User: The target is the Protein NO VEIN C-terminal domain-containing protein from Pseudomonadota, possibly just one domain of it, and the binder is an 80-residue minibinder.

Target: MFDHECAFLIANDRADLARKIEWTSQEHGDGAGYDIRSYAPDGRERLIEVKATRGGPTTDFFLTRTEREVSLERPDAWRLYRLHDLPKTPGLFQLKPPLEVAVNLSAETWRARF

Starting design: SLARSYEELMARLAEDGDPNRAAAIAFLYFLRLFEELSRRDPAAARRVWDGFARKLDERGSPSNLTAEDYLEILEEALNQ

A model of the two together, with the target as the first chain:
């Protein structure tokens, strides 16, 4: 289901909330667990992770540990935006936690620490 | 139109002087425009998406696209 609250901020001229929107990769580093911090019209945070592919809508995507953790800790705020079929039959959809409703998750990487 | 509203919004955000915020807003509004176009004018939506994909390849990341990049994409797809 596609969440339109971020688009509503722009379309409804909510400049007070729009002034707070930001790319987190430039201000918060690669470990934030999402790409964009935005807001619903009522001021609640939306934490948006973007996954793009040239493949079709069911093409696998990968989550970092931090992205997975934020999706579990902040399920009401965290959203995944999936952009697919670049550039031929472009499409966009949204996933909300729990992601297991829509996808099968498999752990694929292990960090070894002493 | 959505493209005209986009231009007006970007002009106001440029006055703010925060390019990171402007880029994030531009990206989110671009997705909204793309969604609307996909229903109303799929050929235009395809041209918009093709331009976006090309800019991503050139810039390496959505966070590197400027408001001017998004405007160019839209003008090429909708007005040319």

How does this design sit on the target?

Expert: It has no position that can be trusted. All structures and binding outcomes here come from computation, not measurement. Each variant changes the binder and is compared with the incumbent, the best design so far.

User: N20K/A53I alters helices 2 and 3, where neither residue has reliable contacts. Does it enhance predicted binding?

Expert: No, it reduces predicted binding. The placement stays uncertain, so contacts offer no explanation.

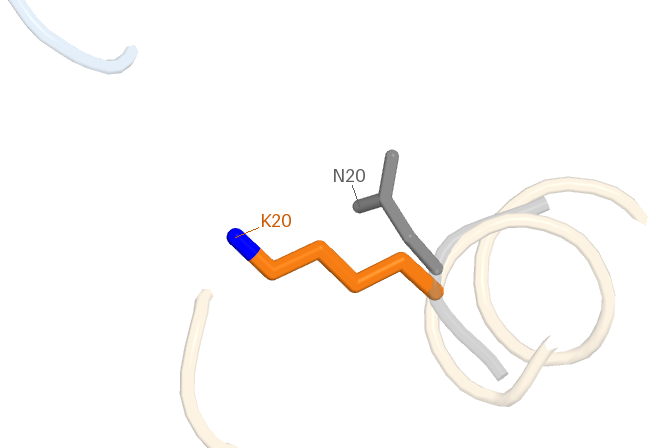
N20K, with the old binder laid onto the new pose and no target residue near enough to draw; close-ups show old side chains in gray, new ones in orange and target residues in blue. In every panel, a dashed line is a polar contact in that particular model; the text goes by what most predictions agree on, which may be fewer bonds.

User: P62I replaces a loop proline, also without reliable contacts. Does it weaken or strengthen the modelled association?

Expert: It greatly strengthens the modelled association and becomes the incumbent. The binder now has a defined position, with I62 against target W23. Isoleucine probably offers that ring a good nonpolar surface, and removing proline may also free the backbone.

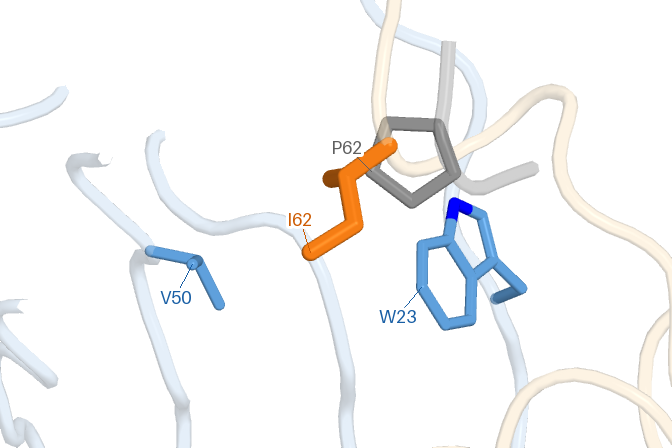
P62I with target W23 and V50.

User: In helix 2, A24 rests on target W23, and L31 on target Y81, L83 and L92. Is A24L/L31V a predicted improvement?

Expert: No, a large predicted regression, with no dependable placement. Leucine may crowd the tryptophan, or valine may fall short of the hydrophobic patch.

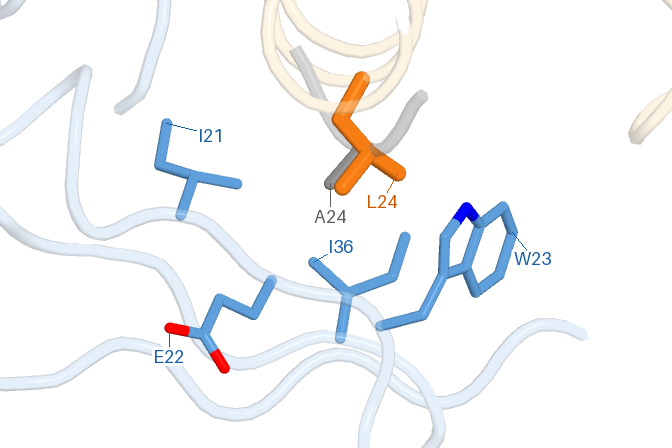
A24L with target I21, E22, W23 and I36.

User: Binder Y29 lies against target A7 and hydrogen-bonds to its backbone. Does Y29F enhance computed binding?

Expert: No, computed binding drops sharply. F29 only grazes A7, and binder E35 loses its packing and hydrogen bond with target H4. The missing hydroxyl probably helps seat helix 2 in this design.

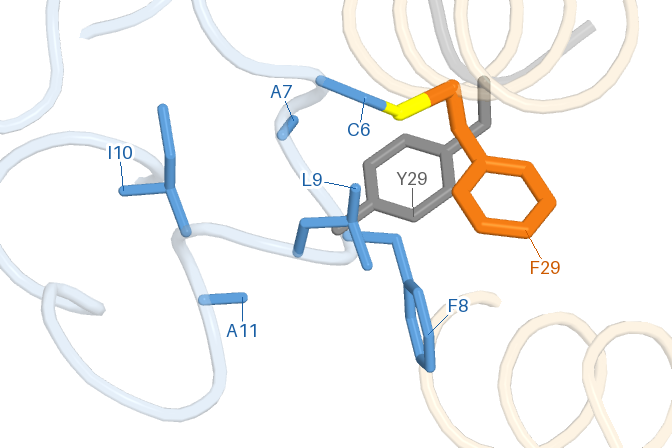
Y29F with target C6 through A11.

User: Binder R32 lies across target H4, A7 and F8. Does R32N weaken or strengthen the predicted association?

Expert: Neither; the prediction is about level, and the incumbent stays. Asparagine touches the same residues, suggesting that arginine's length and charge are dispensable here.

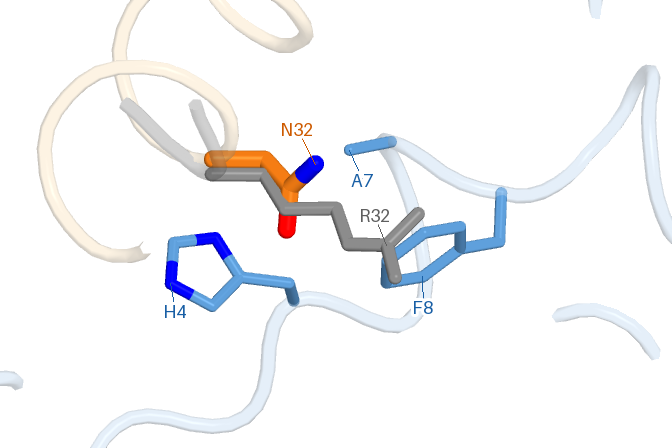
R32N with target H4, A7 and F8.

User: Binder I25 contacts target A18 and I21, while binder S38 skims target P90. Does I25E/S38V improve modelled binding?

Expert: No, modelled binding is far worse and the pose becomes unreliable. Burying a carboxylate against nonpolar side chains is a plausible cause, though S38V may contribute.

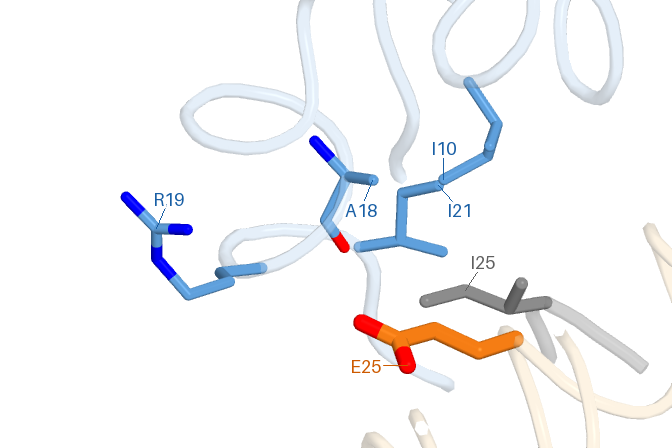
I25E with target I10, A18, R19 and I21.

User: W49 in helix 3 sits against target L83, L86, P87 and P90 and hydrogen-bonds to the target's H84 backbone. L71 in helix 4 has no consistent target contact. Does W49F/L71A enhance predicted binding?

Expert: No, it greatly reduces predicted binding, leaving no clear placement. Phenylalanine is smaller and lacks the indole's hydrogen-bond donor, while L71A could loosen the binder's own fold.

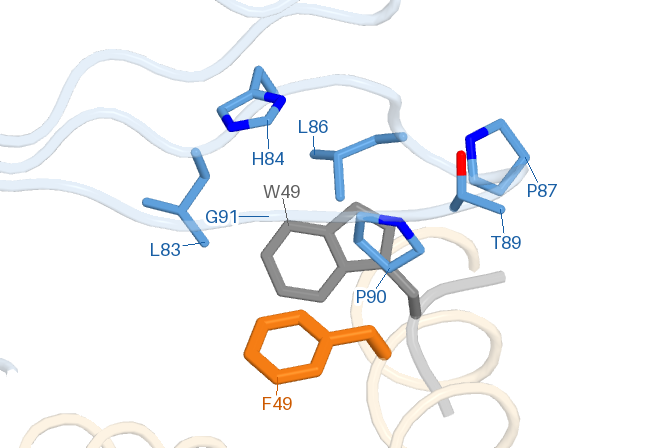
W49F with target L83, H84, L86, P87, T89, P90 and G91.

User: Binder R21 touches target R19 and I21, hydrogen-bonding to the R19 backbone, and binder S63 touches target W23. Does R21D/S63M weaken or strengthen the computed association?

Expert: It weakens the computed association severely, and the binder's position becomes uncertain. Aspartate lacks arginine's reach and donor groups, and methionine may be too bulky for the loop.

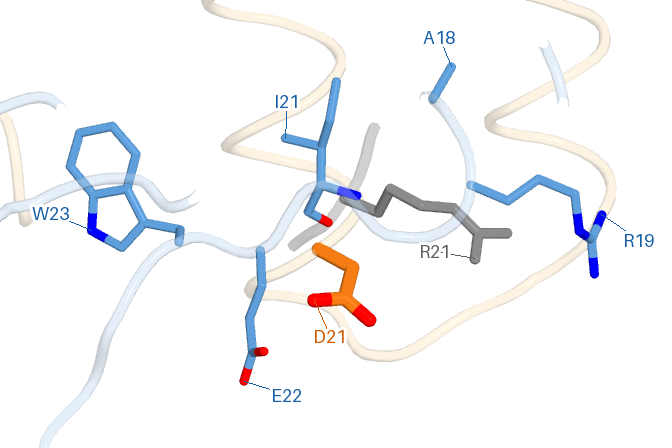
R21D with target A18, R19, I21, E22 and W23.

User: R21K/Y70N alters the same arginine, plus a helix 4 tyrosine that brushes target W23. Is it a predicted improvement?

Expert: No, a large predicted regression, without a trustworthy pose. Lysine keeps the charge, so arginine's shape may matter, but losing the tyrosine could equally disturb the fold.

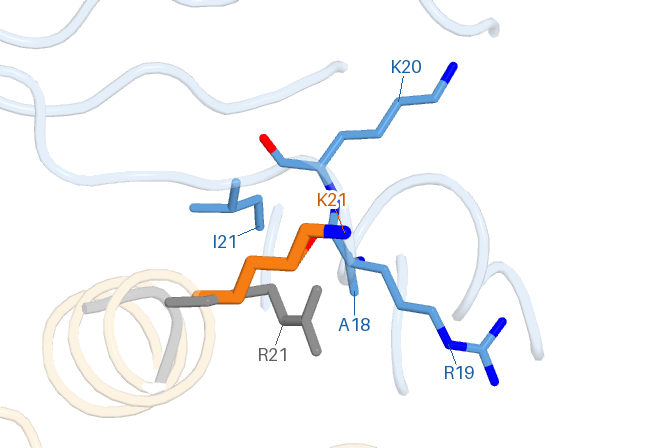
R21K with target A18, R19, K20 and I21.

User: Binder F52 meets target L83 and L86, and S63 meets target W23. Does F52Y/S63D enhance modelled binding?

Expert: No, modelled binding falls steeply and the placement is lost. Both changes add polarity beside hydrophobic side chains, so either could be responsible.

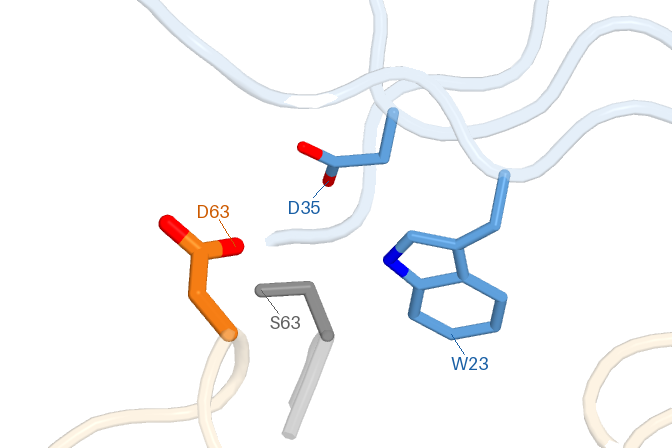
S63D with target W23 and D35, the variant laid onto the earlier design's pose.

User: W49E alters only the tryptophan lying along target L83, L86, P87 and P90. Does it weaken or strengthen the predicted association?

Expert: It greatly weakens the predicted association, and no reliable pose remains. This isolates position 49, where a charged glutamate probably cannot replace a broad ring against leucines and prolines.

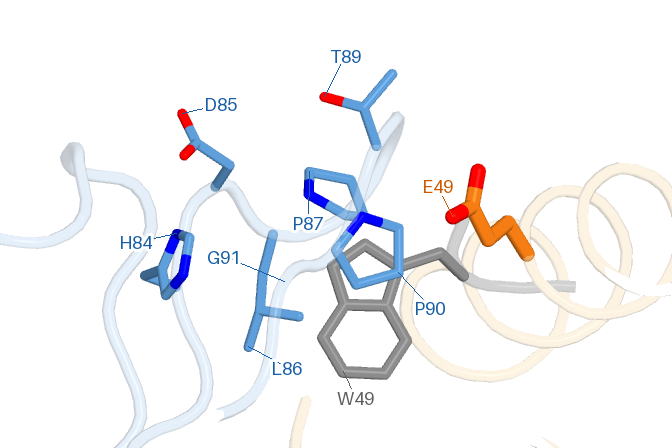
W49E with target H84, D85, L86, P87, T89, P90 and G91.

User: Binder A23 lightly touches target W23, and R21 holds the target's R19 backbone. Does R21Y/A23W improve computed binding?

Expert: No, computed binding is much worse, with no settled position. The added rings may not fit. Every replacement of R21 so far fares badly, but always alongside another change.

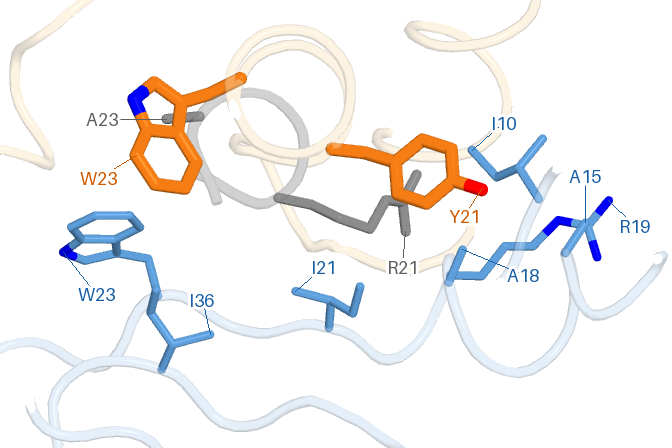
R21Y/A23W with target I10, A15, A18, R19, I21, W23 and I36, the variant laid onto the earlier design's pose.

User: I25V shortens the isoleucine touching target A18 and I21. Does it enhance predicted binding?

Expert: No, it reduces predicted binding. Valine keeps target I21 but loses A18. Binder A24 gains target E22, while binder E35 lets go of target H4. The smaller side chain seems to underfill its site and let the helix shift.

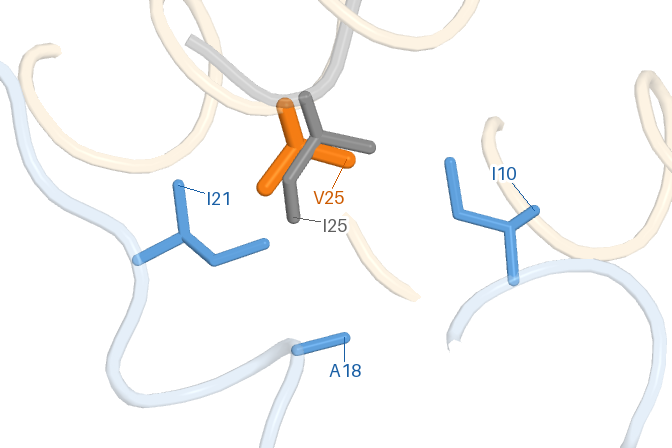
I25V with target I10, A18 and I21.

User: L9 and L13 in helix 1 only graze target I10. Does L9R/L13F weaken or strengthen the modelled association?

Expert: It strengthens the modelled association and is the new incumbent. R9 forms a salt bridge with target D13, lies against target A11 and hydrogen-bonds to its backbone. F13 covers target I10, D13, A15 and A18. Binder R12 also pairs with D13, and binder Y29 gains I10. Matching charge and added nonpolar surface probably draw helix 1 in, though the credit cannot be divided.

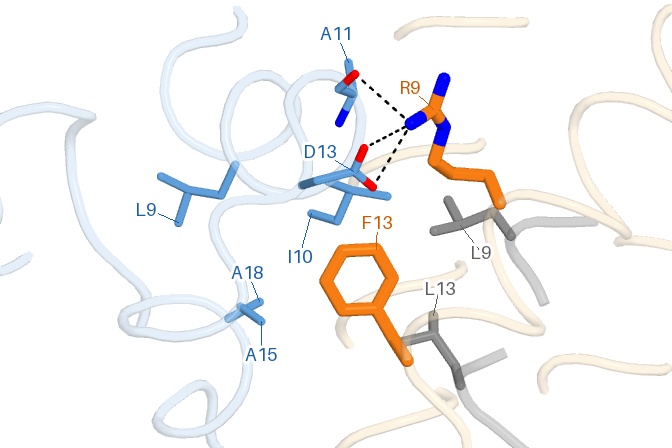
L9R/L13F with target L9, I10, A11, D13, A15 and A18.

User: Binder N20 skims target W23, and R32 now touches target H4 and A7. Is N20R/R32Y a predicted improvement?

Expert: No, predicted binding is neither better nor worse, so the incumbent stays. R20 hydrogen-bonds to the target's T24 backbone, Y32 keeps the arginine's contacts, and binder R46 leaves target K88. Position 32 again appears tolerant.

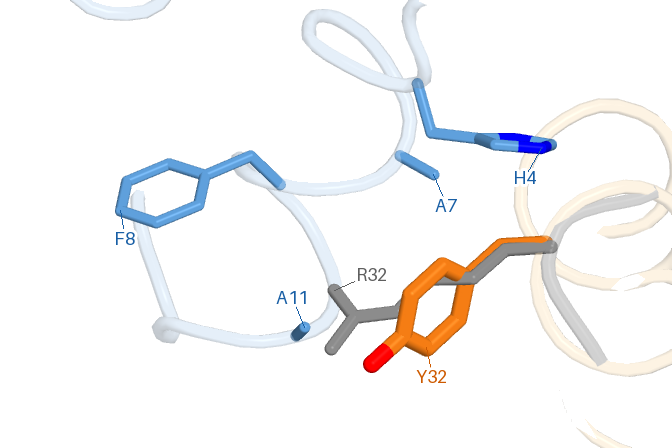
R32Y with target H4, A7, F8 and A11.

User: Binder Y29 now rests on target I10 and A11, and I62 on target W23. Does Y29F/I62R enhance computed binding?

Expert: No, computed binding drops heavily and the pose becomes uncertain. Y29F is already unfavorable alone in the earlier design, so the cost of arginine at this nonpolar contact is unclear.

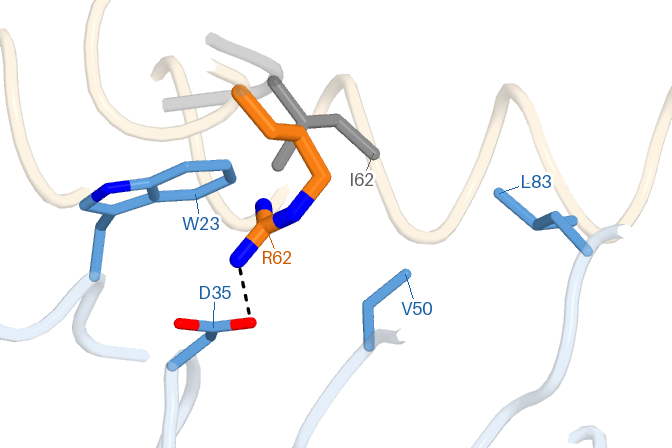
I62R with target W23, D35, V50 and L83.

User: Binder R32 touches target H4 and A7, and binder E35 hydrogen-bonds to that histidine. Does R32E/E35Q weaken or strengthen the predicted association?

Expert: It weakens the predicted association. E32 keeps only A7, and Q35 moves to target F2. Binder L28 gains target I21 and I36, and binder F34 gains target L92. However, binder R9 loses its backbone hydrogen bond and R12 its salt bridge. Since position 32 accepts other residues, losing the H4 bond is a likely cause, although a negative charge at 32 may also hurt.

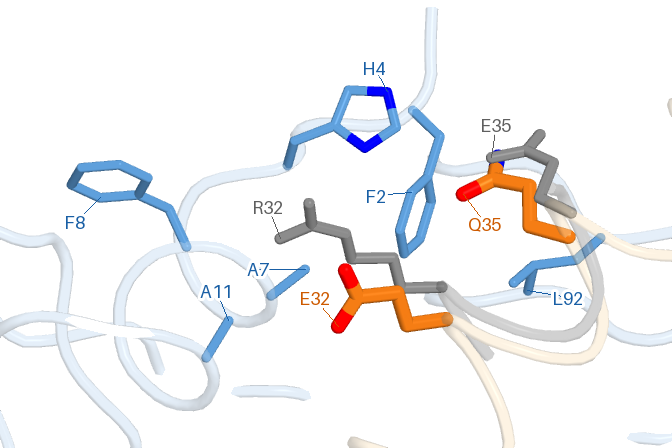
R32E/E35Q with target F2, H4, A7, F8, A11 and L92.

User: Binder A23 brushes target W23, and binder A53 contacts target L86 and P87. Does A23G/A53M improve modelled binding?

Expert: Yes, a modelled improvement, and it becomes the incumbent. M53 reaches target R54, while G23 still only brushes W23. Binder N20 now lies against target W23 and hydrogen-bonds to its backbone, and binder L28 gains target I21. Binder R46, W49 and D50 give up target K88, L86 and P87, respectively. Glycine may let helix 2 settle closer while methionine repositions helix 3, but neither change is isolated.

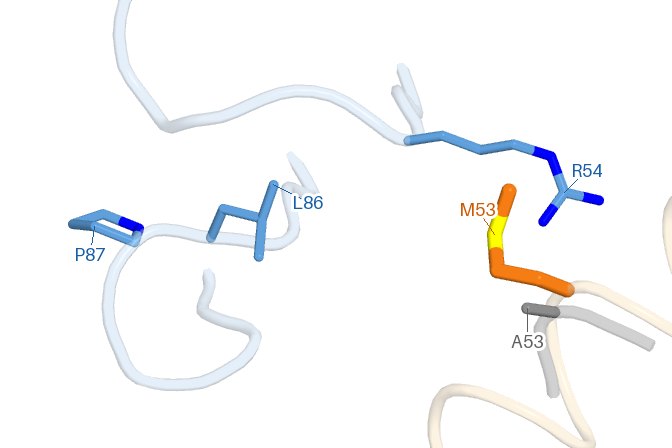
A53M with target R54, L86 and P87.

User: Which design is best overall?

Expert: The one carrying L9R/L13F/A23G/A53M/P62I. Its predicted binding is far better than the start's, and its interface is modelled with confidence.

Final design: SLARSYEERMARFAEDGDPNRAGAIAFLYFLRLFEELSRRDPAAARRVWDGFMRKLDERGSISNLTAEDYLEILEEALNQ

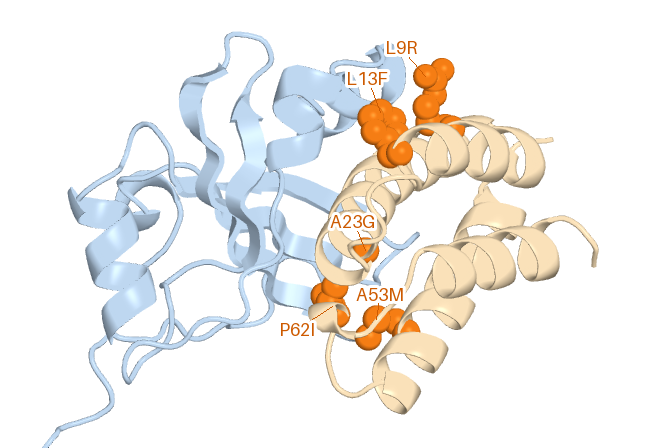
The whole final complex, with the target pale blue, the binder pale orange and side chains that differ from the start as orange spheres.

User: What does this target want from a binder?

Expert: The predictions favor a broad hydrophobic face with polar anchors around it. Binder I62, A24 and F27 gather around target W23, with I62 and F27 also reaching target V50. Binder F13, I25 and Y29 cover target I10, while L31, W49 and F52 meet target L83. Single changes give the firmest support: isoleucine at 62 and 25, tyrosine at 29 and tryptophan at 49. The value of Y29's hydroxyl shows only in the earlier design, as its backbone hydrogen bond is absent from the final model.

At the edges, the predictions favor arginines at binder 9 and 12 facing target D13, and glutamate at 35 facing target H4. The final model also pairs binder R46 with target D85 and binder D57 with target R54, though neither is varied. Arginine at 21 and the G23/M53 pair are favored on evidence from combined changes. Position 32 is comparatively free, accepting asparagine or tyrosine.

The predictions argue against shrinking or charging the hydrophobic contacts and, less certainly, against adding bulk at binder 23, 24 or 63 beside target W23. Binder D50 remains near the like-charged target D85, a possible repulsion that no variant tests.